# Side-chain changes in a minibinder against ribose-5-phosphate isomerase B

The target was ribose-5-phosphate isomerase B.

Target sequence: MMKIGMACDHGAYTYKEEIKQMLIDEGHEVVDCGCHDTNSVDYPDMAKACADLVANKEVDKGIVMCGTGIGISIAANKVKGIRCALCTDVTMARLTREHNDANMLSMGQRTTGIETCKDIVHTFLNTPFSEGERHKGRIAKISAIEDAQ

Starting binder sequence: GRIARLLSVRLTIRERWRLEDEIQEALDAMTPEQRRELHRMYREDRAQLRAEVAAEAAASGDPARARRLRRALSEMIVAGMYDVLQRFLRLHQ

Predicted complex (target, then binder):
């Protein structure tokens, strides 16, 4: 089973809790960064907290949520080593794992129904990176852009 | 009961978004201690509701009713949190 970081802003708390409970019930360990225990729970702060766990290898993958998933994904992607994919369906979840080796998933509570979110999570966590040389090369270019900042 | 209410209540997407906004505003105004208590109340309420749905589905022996119950449980996540929030606010007046 996996160790999974999770975070959200207040606009996605309820879906985050449903997904957290599902993952715990399935035998995963969840490190829940919020949005519950800190003075700052704005999505950039929550994104950074979860992304840091992933970047430091303290968890295997991260899952973040906000109203649309967009803002929290933008913020997570500012952390070195993070490839956070906003997914709205299972095809995106599968392909971002197979092609992009995404280490974080983002979803929106307002934009994606809870059952679809659960399917996205299952696909994201269970799909291995393809190890294709074309994809490795493109990931290296993403890393080079990040390294040049 | 709770099961009958669960099966009968429906929210439009706009109504759900309005409840989400109210929940977010309330959480933004809370201290971390208050948020922890509200979250605990919500988790307990969801766990109890899941157990009640499971018992009703098992007792019915009707796969169609079991599916309706599980769908309703998913569709009423936000409304459930809103109800818990109102209970929290009453307790802390």
């Amino acid at each position: 089973m996996m160790k999974i970081g999770m975070a959200c802003d207040h606009g996605a708390y309820t879906y985050k809790e449903e997904i957290k409970q599902m993952l715990i019930d399935e035998g995963h360990e969840v490190v829940d960064c919020g949005c519950h225990d800190t003075n700052s729970v704005d999505y950039p702060d929550m994104a950074k907290a979860c992304a840091d766990l992933v970047a430091n290898k303290e968890v295997d993958k991260g899952i973040v949520m906000c109203g649309t998933g967009i803002g929290i994904s933008i913020a997570a992607n500012k952390v070195k080593g993070i490839r956070c994919a906003l997914c709205t369906d299972v095809t995106m979840a599968r392909l971002t794992r197979e092609h992009n080796d995404a280490n974080m998933l983002s979803m929106g509570q307002r934009t994606t129904g809870i059952e679809t979110c659960k399917d996205i999570v299952h696909t994201f966590l269970n799909t291995p990176f393809s190890e294709g040389e074309r994809h490795k090369g493109r990931i290296a270019k993403i890393s080079a852009i990040e390294d040049a900042q | 009961g709770r099961i009958a209410r669960l099966l009968s209540v429906r929210l439009t997407i706009r109504e759900r978004w309005r409840l989400e906004d109210e929940i977010q505003e309330a959480l933004d105004a809370m201290t971390p201690e208050q948020r922890r208590e509200l979250h605990r109340m919500y988790r307990e309420d969801r766990a109890q509701l899941r157990a009640e749905v499971a018992a009703e589905a098992a007792a019915s022996g009707d796969p169609a009713r079991a599916r309706r119950l599980r769908r309703a449980l998913s569709e009423m996540i936000v409304a459930g949190m809103y109800d818990v929030l109102q209970r929290f606010l009453r307790l802390h007046q």

All structures and binding effects described here were computed rather than measured.

## Trial 1: H39F

Binder H39, in helix 3, rested against target Y13 and H36. H39F yielded a binder predicted to grip the target more firmly than the starting design. Phenylalanine kept both neighbors and added target D37, perhaps because its larger, less polar ring covered this patch better. The variant became the reference, the best design so far and the basis for further changes.

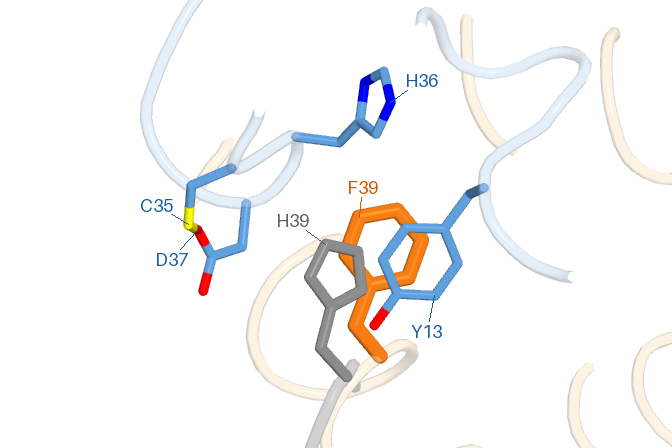
H39F beside target Y13, C35, H36 and D37, with the old side chain gray, the new one orange and target residues blue. In every panel, a dashed line is a polar contact in that particular model; the description keeps to bonds found in a majority of the models.

## Trial 2: F39L

Binder F39 lay against target Y13, H36 and D37. As a result of F39L, predicted affinity decreased, so F39 stayed. Leucine touched target E17 and H36 but lost Y13 and D37, suggesting that a branched side chain fitted this surface less well than a flat ring.

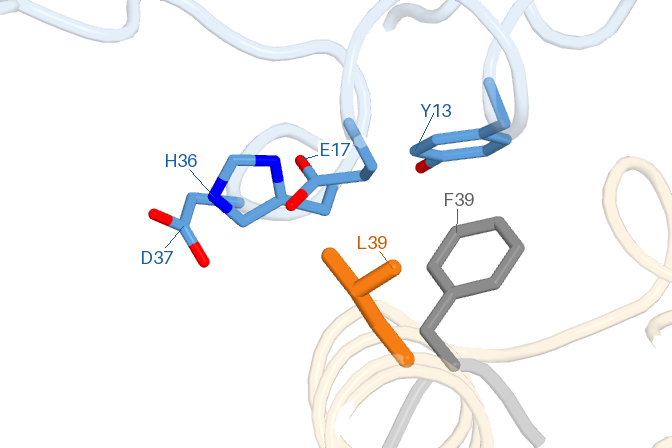
F39L with target Y13, E17, H36 and D37.

## Trial 3: E20P

Binder E20, in helix 2, only grazed target Q109 and R110. In modelled binding, E20P against the reference gave a large advantage to the reference. The variant could not be placed reliably on the target and was dropped. Proline lacks the backbone hydrogen-bond donor that a helix relies on, so it may have distorted helix 2.

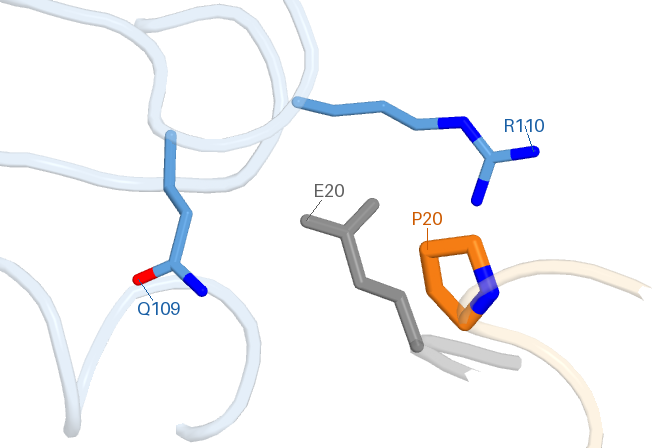
E20P laid onto the earlier design's pose, near target Q109 and R110.

## Trial 4: R35A

Binder R35, in helix 3, leaned on target H10. R35A was a predicted gain for binding and entered the reference. Alanine sat against target D37 and T38, while binder P32 gained contact with target D37, and binder M81 with target Y13. Removing a long side chain probably let the helix settle closer to the target loop.

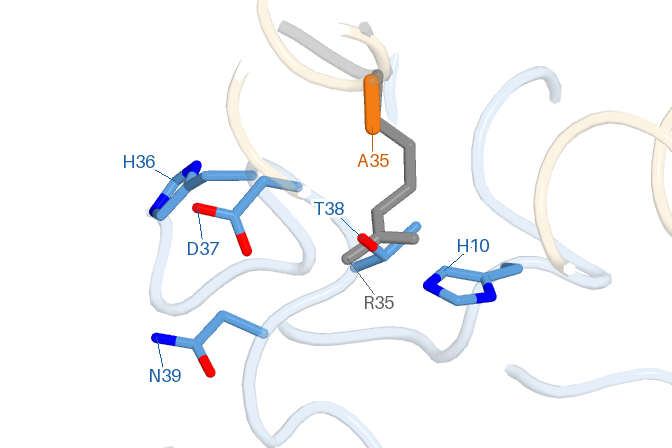
R35A among target H10, H36, D37, T38 and N39.

## Trial 5: D83V

Binder D83, in helix 4, had no lasting contact with the target. The computed effect of D83V was that binding got neither appreciably stronger nor weaker, and D83 stayed. Valine also found no steady partner, which likely explains the indifference, although binder Q24 lost its hydrogen bond to target H10.

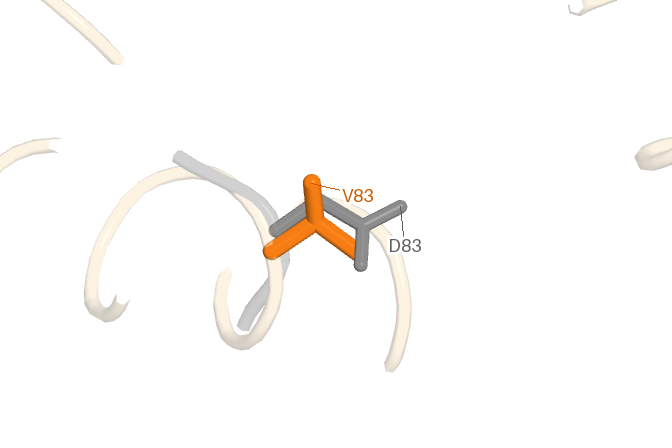
D83V, with no target residue close enough to draw.

## Trial 6: D21N

Binder D21, in helix 2, formed a salt bridge with target R110. When D21N was introduced into the reference, predicted binding held about steady. Asparagine hydrogen-bonded to the same arginine, so a neutral polar group seemed an adequate substitute for the charge. The change was not kept.

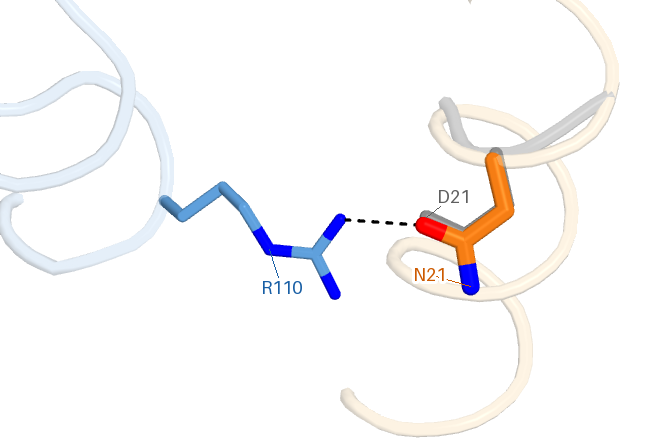
D21N next to target R110.

## Trial 7: R16L

Binder R16, in helix 2, hydrogen-bonded to target Y15 and to the backbone of target Q109 and R110. R16L yielded a binder expected to grip about as firmly as the reference, and it was not adopted. Leucine made no persistent contact. However, the backbones of binder W17 and M30 gained hydrogen bonds to target R110 and T38, respectively, and binder Y42 met target E17. These gains may have offset the loss.

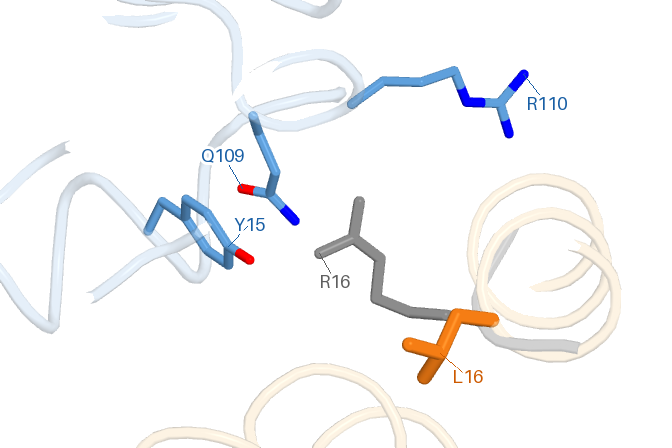
R16L with target Y15, Q109 and R110.

## Trial 8: E20D and P32Q

In the reference, binder E20 hydrogen-bonded to target Q109 and formed a salt bridge with R110, while binder P32, in helix 3, touched target D37 and N39. As a result of E20D and P32Q, computed affinity decreased, and neither was kept. The shorter aspartate retained the hydrogen bond without the salt bridge, and glutamine touched only target N39. Either loss could have mattered.

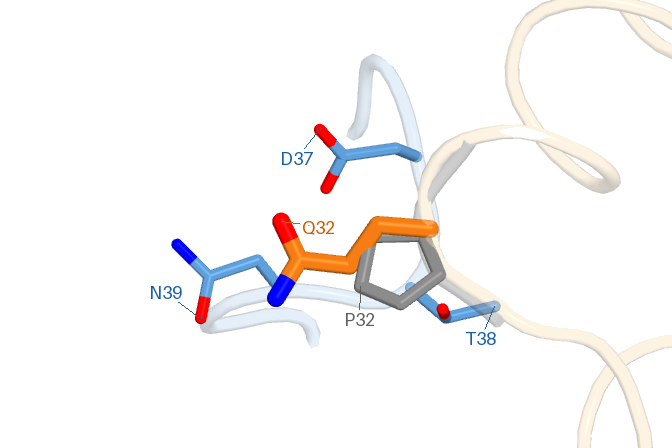
P32Q beside target D37, T38 and N39.

## Trial 9: Q24E and R50Q

Binder Q24, in helix 2, touched and hydrogen-bonded to target H10. Binder R50, in helix 3, formed a salt bridge with target E18 and lay against target Q21. With Q24E and R50Q set against the reference, the predicted binding advantage went to the variant, and both changes were carried forward.

The new glutamate nestled against target H10 and G11 and formed a salt bridge with R110, whereas binder Q50 merely brushed target E18. Binder E20 also gained packing against target R110, and the binder's M30 backbone hydrogen-bonded to target T38. Another acid beside the target arginine plausibly outweighed the lost salt bridge, but neither change was tested alone.

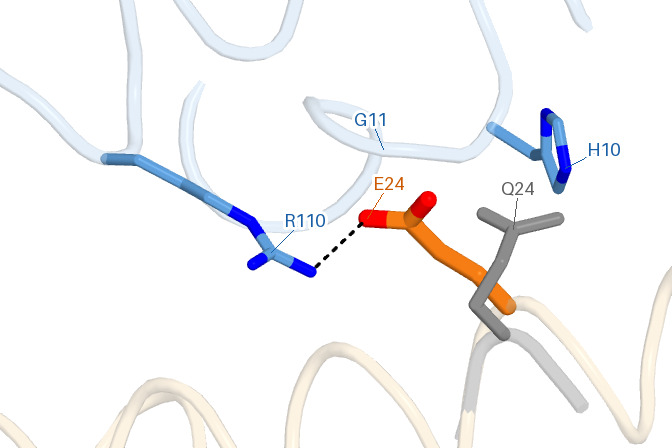
Q24E with target H10, G11 and R110.

## Trial 10: R36M and R46D

Binder R36 and R46, both in helix 3, formed salt bridges with target D37 and E18, respectively. R36M with R46D was a large predicted loss for binding, and the pair was discarded. No dependable bound arrangement emerged. Removing both positive charges and placing an acid near target E18 probably spoiled the charge match, though each change's share is unknown.

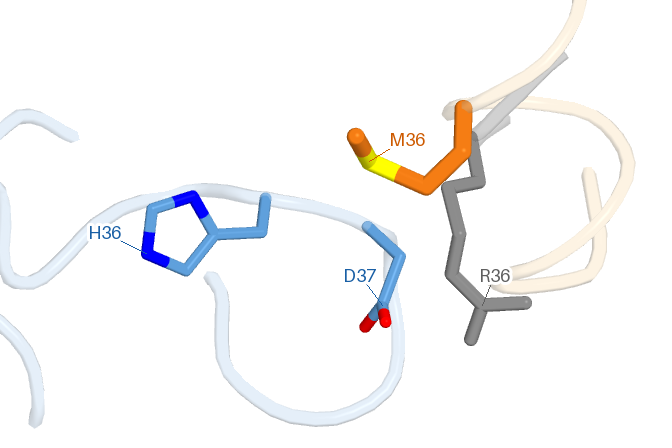
R36M laid onto the earlier design's pose, near target H36 and D37.

## Trial 11: F39L and A59R

Binder F39 now touched target Y13, C35 and H36, while binder A59, farther along helix 3, had no regular partner. The modelled effect of F39L with A59R was that binding got much weaker, so the reference stood. Leucine met target Y13 and E17, and arginine made no lasting contact. Target R110 lost its backbone hydrogen bond with binder W17 and its salt bridge with binder E24, and binder A35 left target D37. This fitted a preference for a ring at position 39, although A59R or the changes adopted since trial 2 may have deepened the loss.

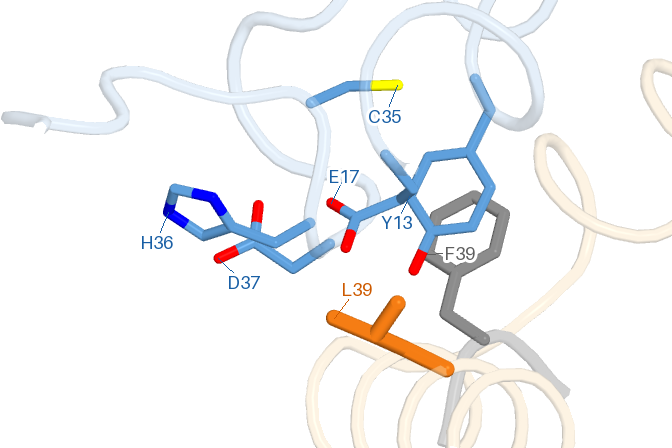
F39L among target Y13, E17, C35, H36 and D37.

## Trial 12: R46Y

Binder R46 paired with the negative charge of target E18. When R46Y was introduced into the reference, predicted binding declined sharply, and R46 stayed. The variant's position on the target was too uncertain to show contacts. Tyrosine cannot form a salt bridge, so the lost charge pairing was a likely cause, possibly along with the ring's bulk.

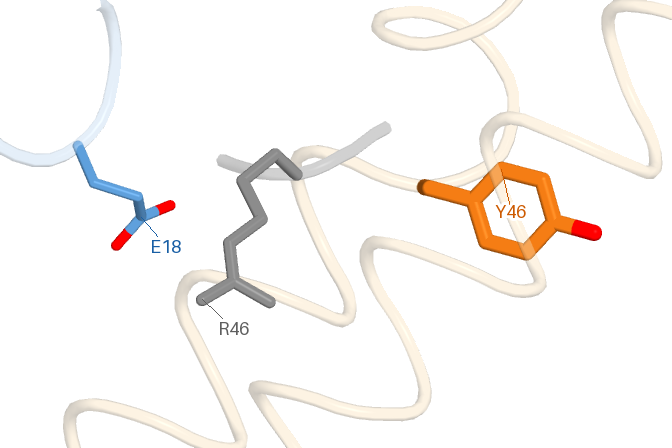
R46Y laid onto the earlier design's pose, beside target E18.

## Trial 13: E20Y

Binder E20 held target Q109 by a hydrogen bond and R110 by packing and a salt bridge. E20Y yielded a binder predicted to grip far less firmly than the reference, and it was set aside. Tyrosine lay on a different patch, target T14, Y15, E18 and I114, and hydrogen-bonded to E18. Binder R16 and W17 lost hydrogen bonds to the target. The binder had apparently shifted, a reminder that new contacts can come at the cost of the surrounding interface.

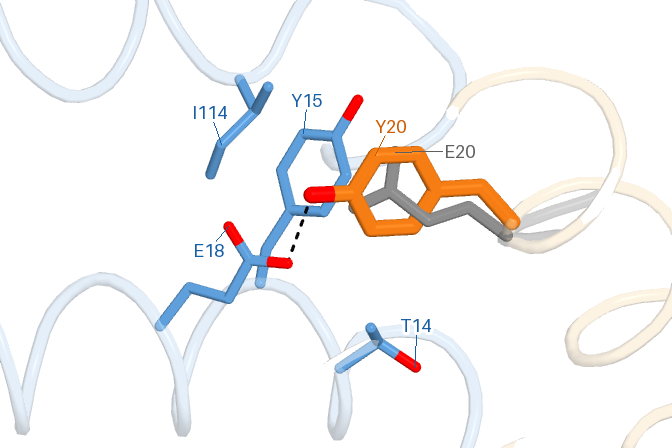
E20Y with the old binder laid onto the new pose, near target T14, Y15, E18 and I114.

## Trial 14: D21Y and R36N

Binder D21 formed a salt bridge with target R110, as binder R36 did with target D37. As a result of D21Y and R36N, expected affinity fell steeply, and neither was retained. Tyrosine scarcely reached target R110, and asparagine touched D37 without charge pairing. Target R110 also lost its contacts with binder W17 and its salt bridge with binder E20, though binder P32 gained target T38. Disruption at either site could have been responsible.

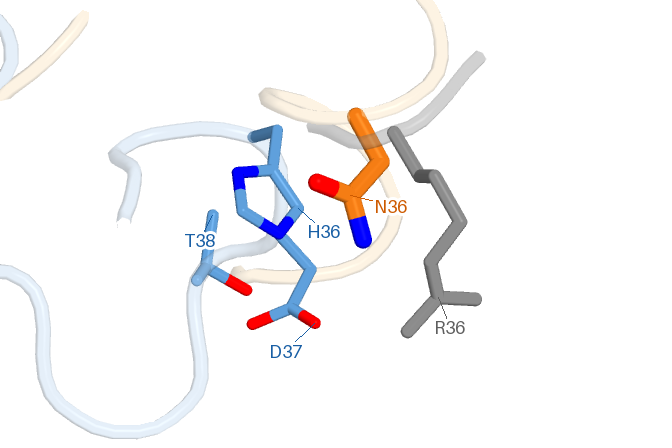
R36N with target H36, D37 and T38.

## Trial 15: E24W and Q50L

Binder E24 lay against target H10 and G11 and paired with R110, while binder Q50 skimmed target E18. Comparing E24W plus Q50L with the reference gave the reference a wide advantage in predicted binding. The variant had no trustworthy placement and was dropped. Tryptophan may have crowded the target loop while removing a salt bridge, but a contribution from Q50L could not be excluded.

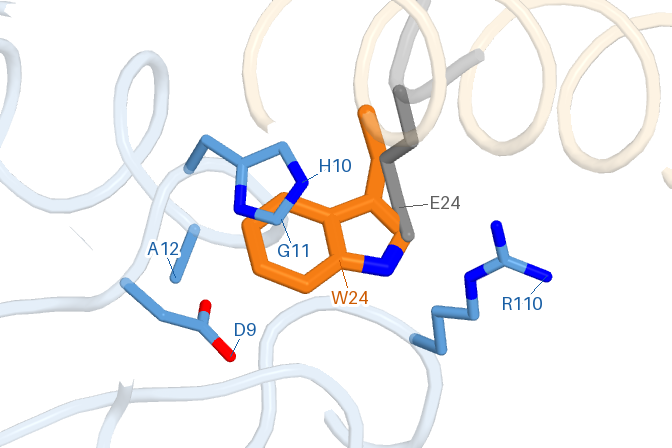
E24W laid onto the earlier design's pose, near target D9, H10, G11, A12 and R110.

## Trial 16: R36Y

Binder R36 lay along target D37 and formed a salt bridge with it. R36Y was a computed loss for binding and was not kept. Tyrosine made only glancing contact with target H36 and D37, and the binder's M30 backbone lost its hydrogen bond to target T38. This single change suggested that a flexible, positive side chain suited the target aspartate better.

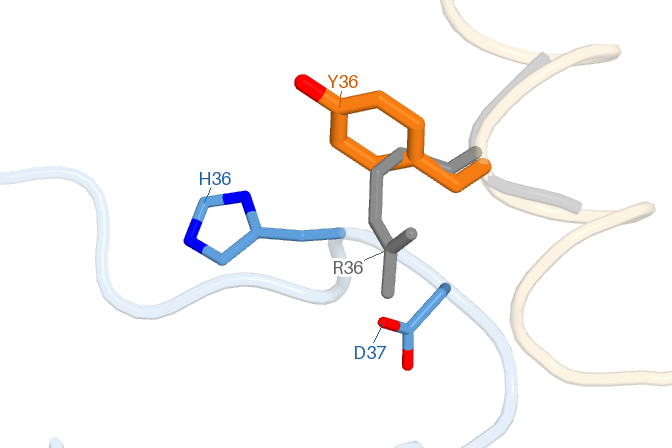
R36Y beside target H36 and D37.

## Trial 17: L27H

Binder L27, in helix 2, rested on target H10. When L27H was introduced into the reference, modelled binding declined, so L27 stayed. Histidine still touched target H10, but binder E20 lost its packing against target R110, and binder E24 lost both target G11 and its salt bridge to R110. The polar ring may have nudged helix 2 out of position.

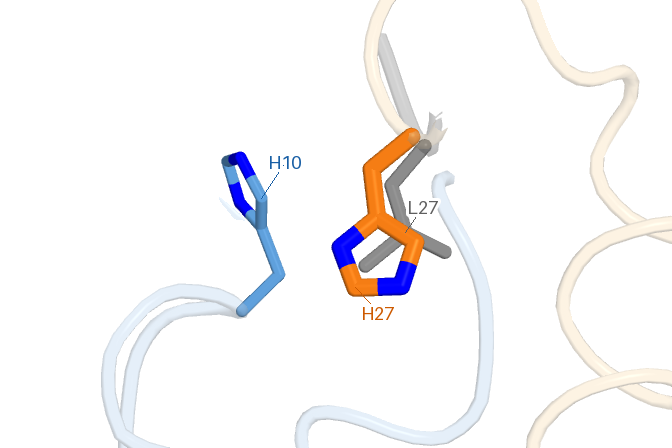
L27H next to target H10.

## What this target wants from a binder

The best design carried Q24E, R35A, H39F and R50Q. It was predicted to bind far better than the starting design, with a confidently modelled interface.

Final binder sequence: GRIARLLSVRLTIRERWRLEDEIEEALDAMTPEQARELFRMYREDRAQLQAEVAAEAAASGDPARARRLRRALSEMIVAGMYDVLQRFLRLHQ

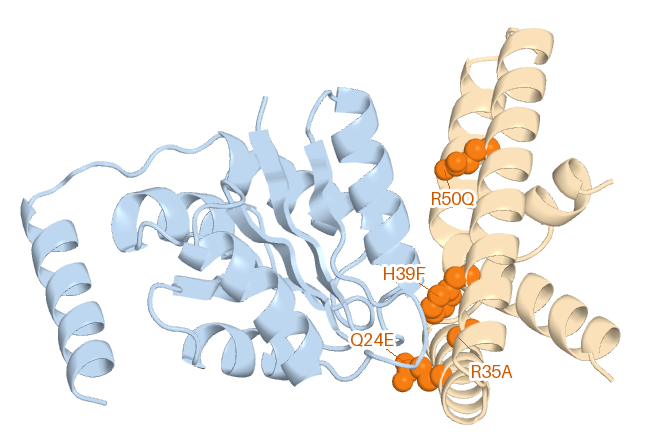
The whole final complex, with the target pale blue, the binder pale orange and side chains that differ from the start as orange spheres.

On binder helix 2, the predictions favored acids around target R110: glutamate at 20 and probably 24, and aspartate at 21, where asparagine served about as well. Leucine at binder position 27 suited target H10 better than histidine did. On helix 3, they favored a small residue at 35, phenylalanine at 39 against target Y13 and H36, and arginines at 36 and 46 facing target D37 and E18. Binder W17, D28, Y42, R43, S74, I77 and M81 also lined the interface but were never varied, while positions 16 and 83 each tolerated a nonpolar replacement.

The predictions argued against proline or tyrosine at binder position 20, leucine at 39, and tyrosine at 36 or 46. Bulky rings at 21 and 24 and a shorter acid at 20 also looked unfavorable, though that evidence came only from paired changes.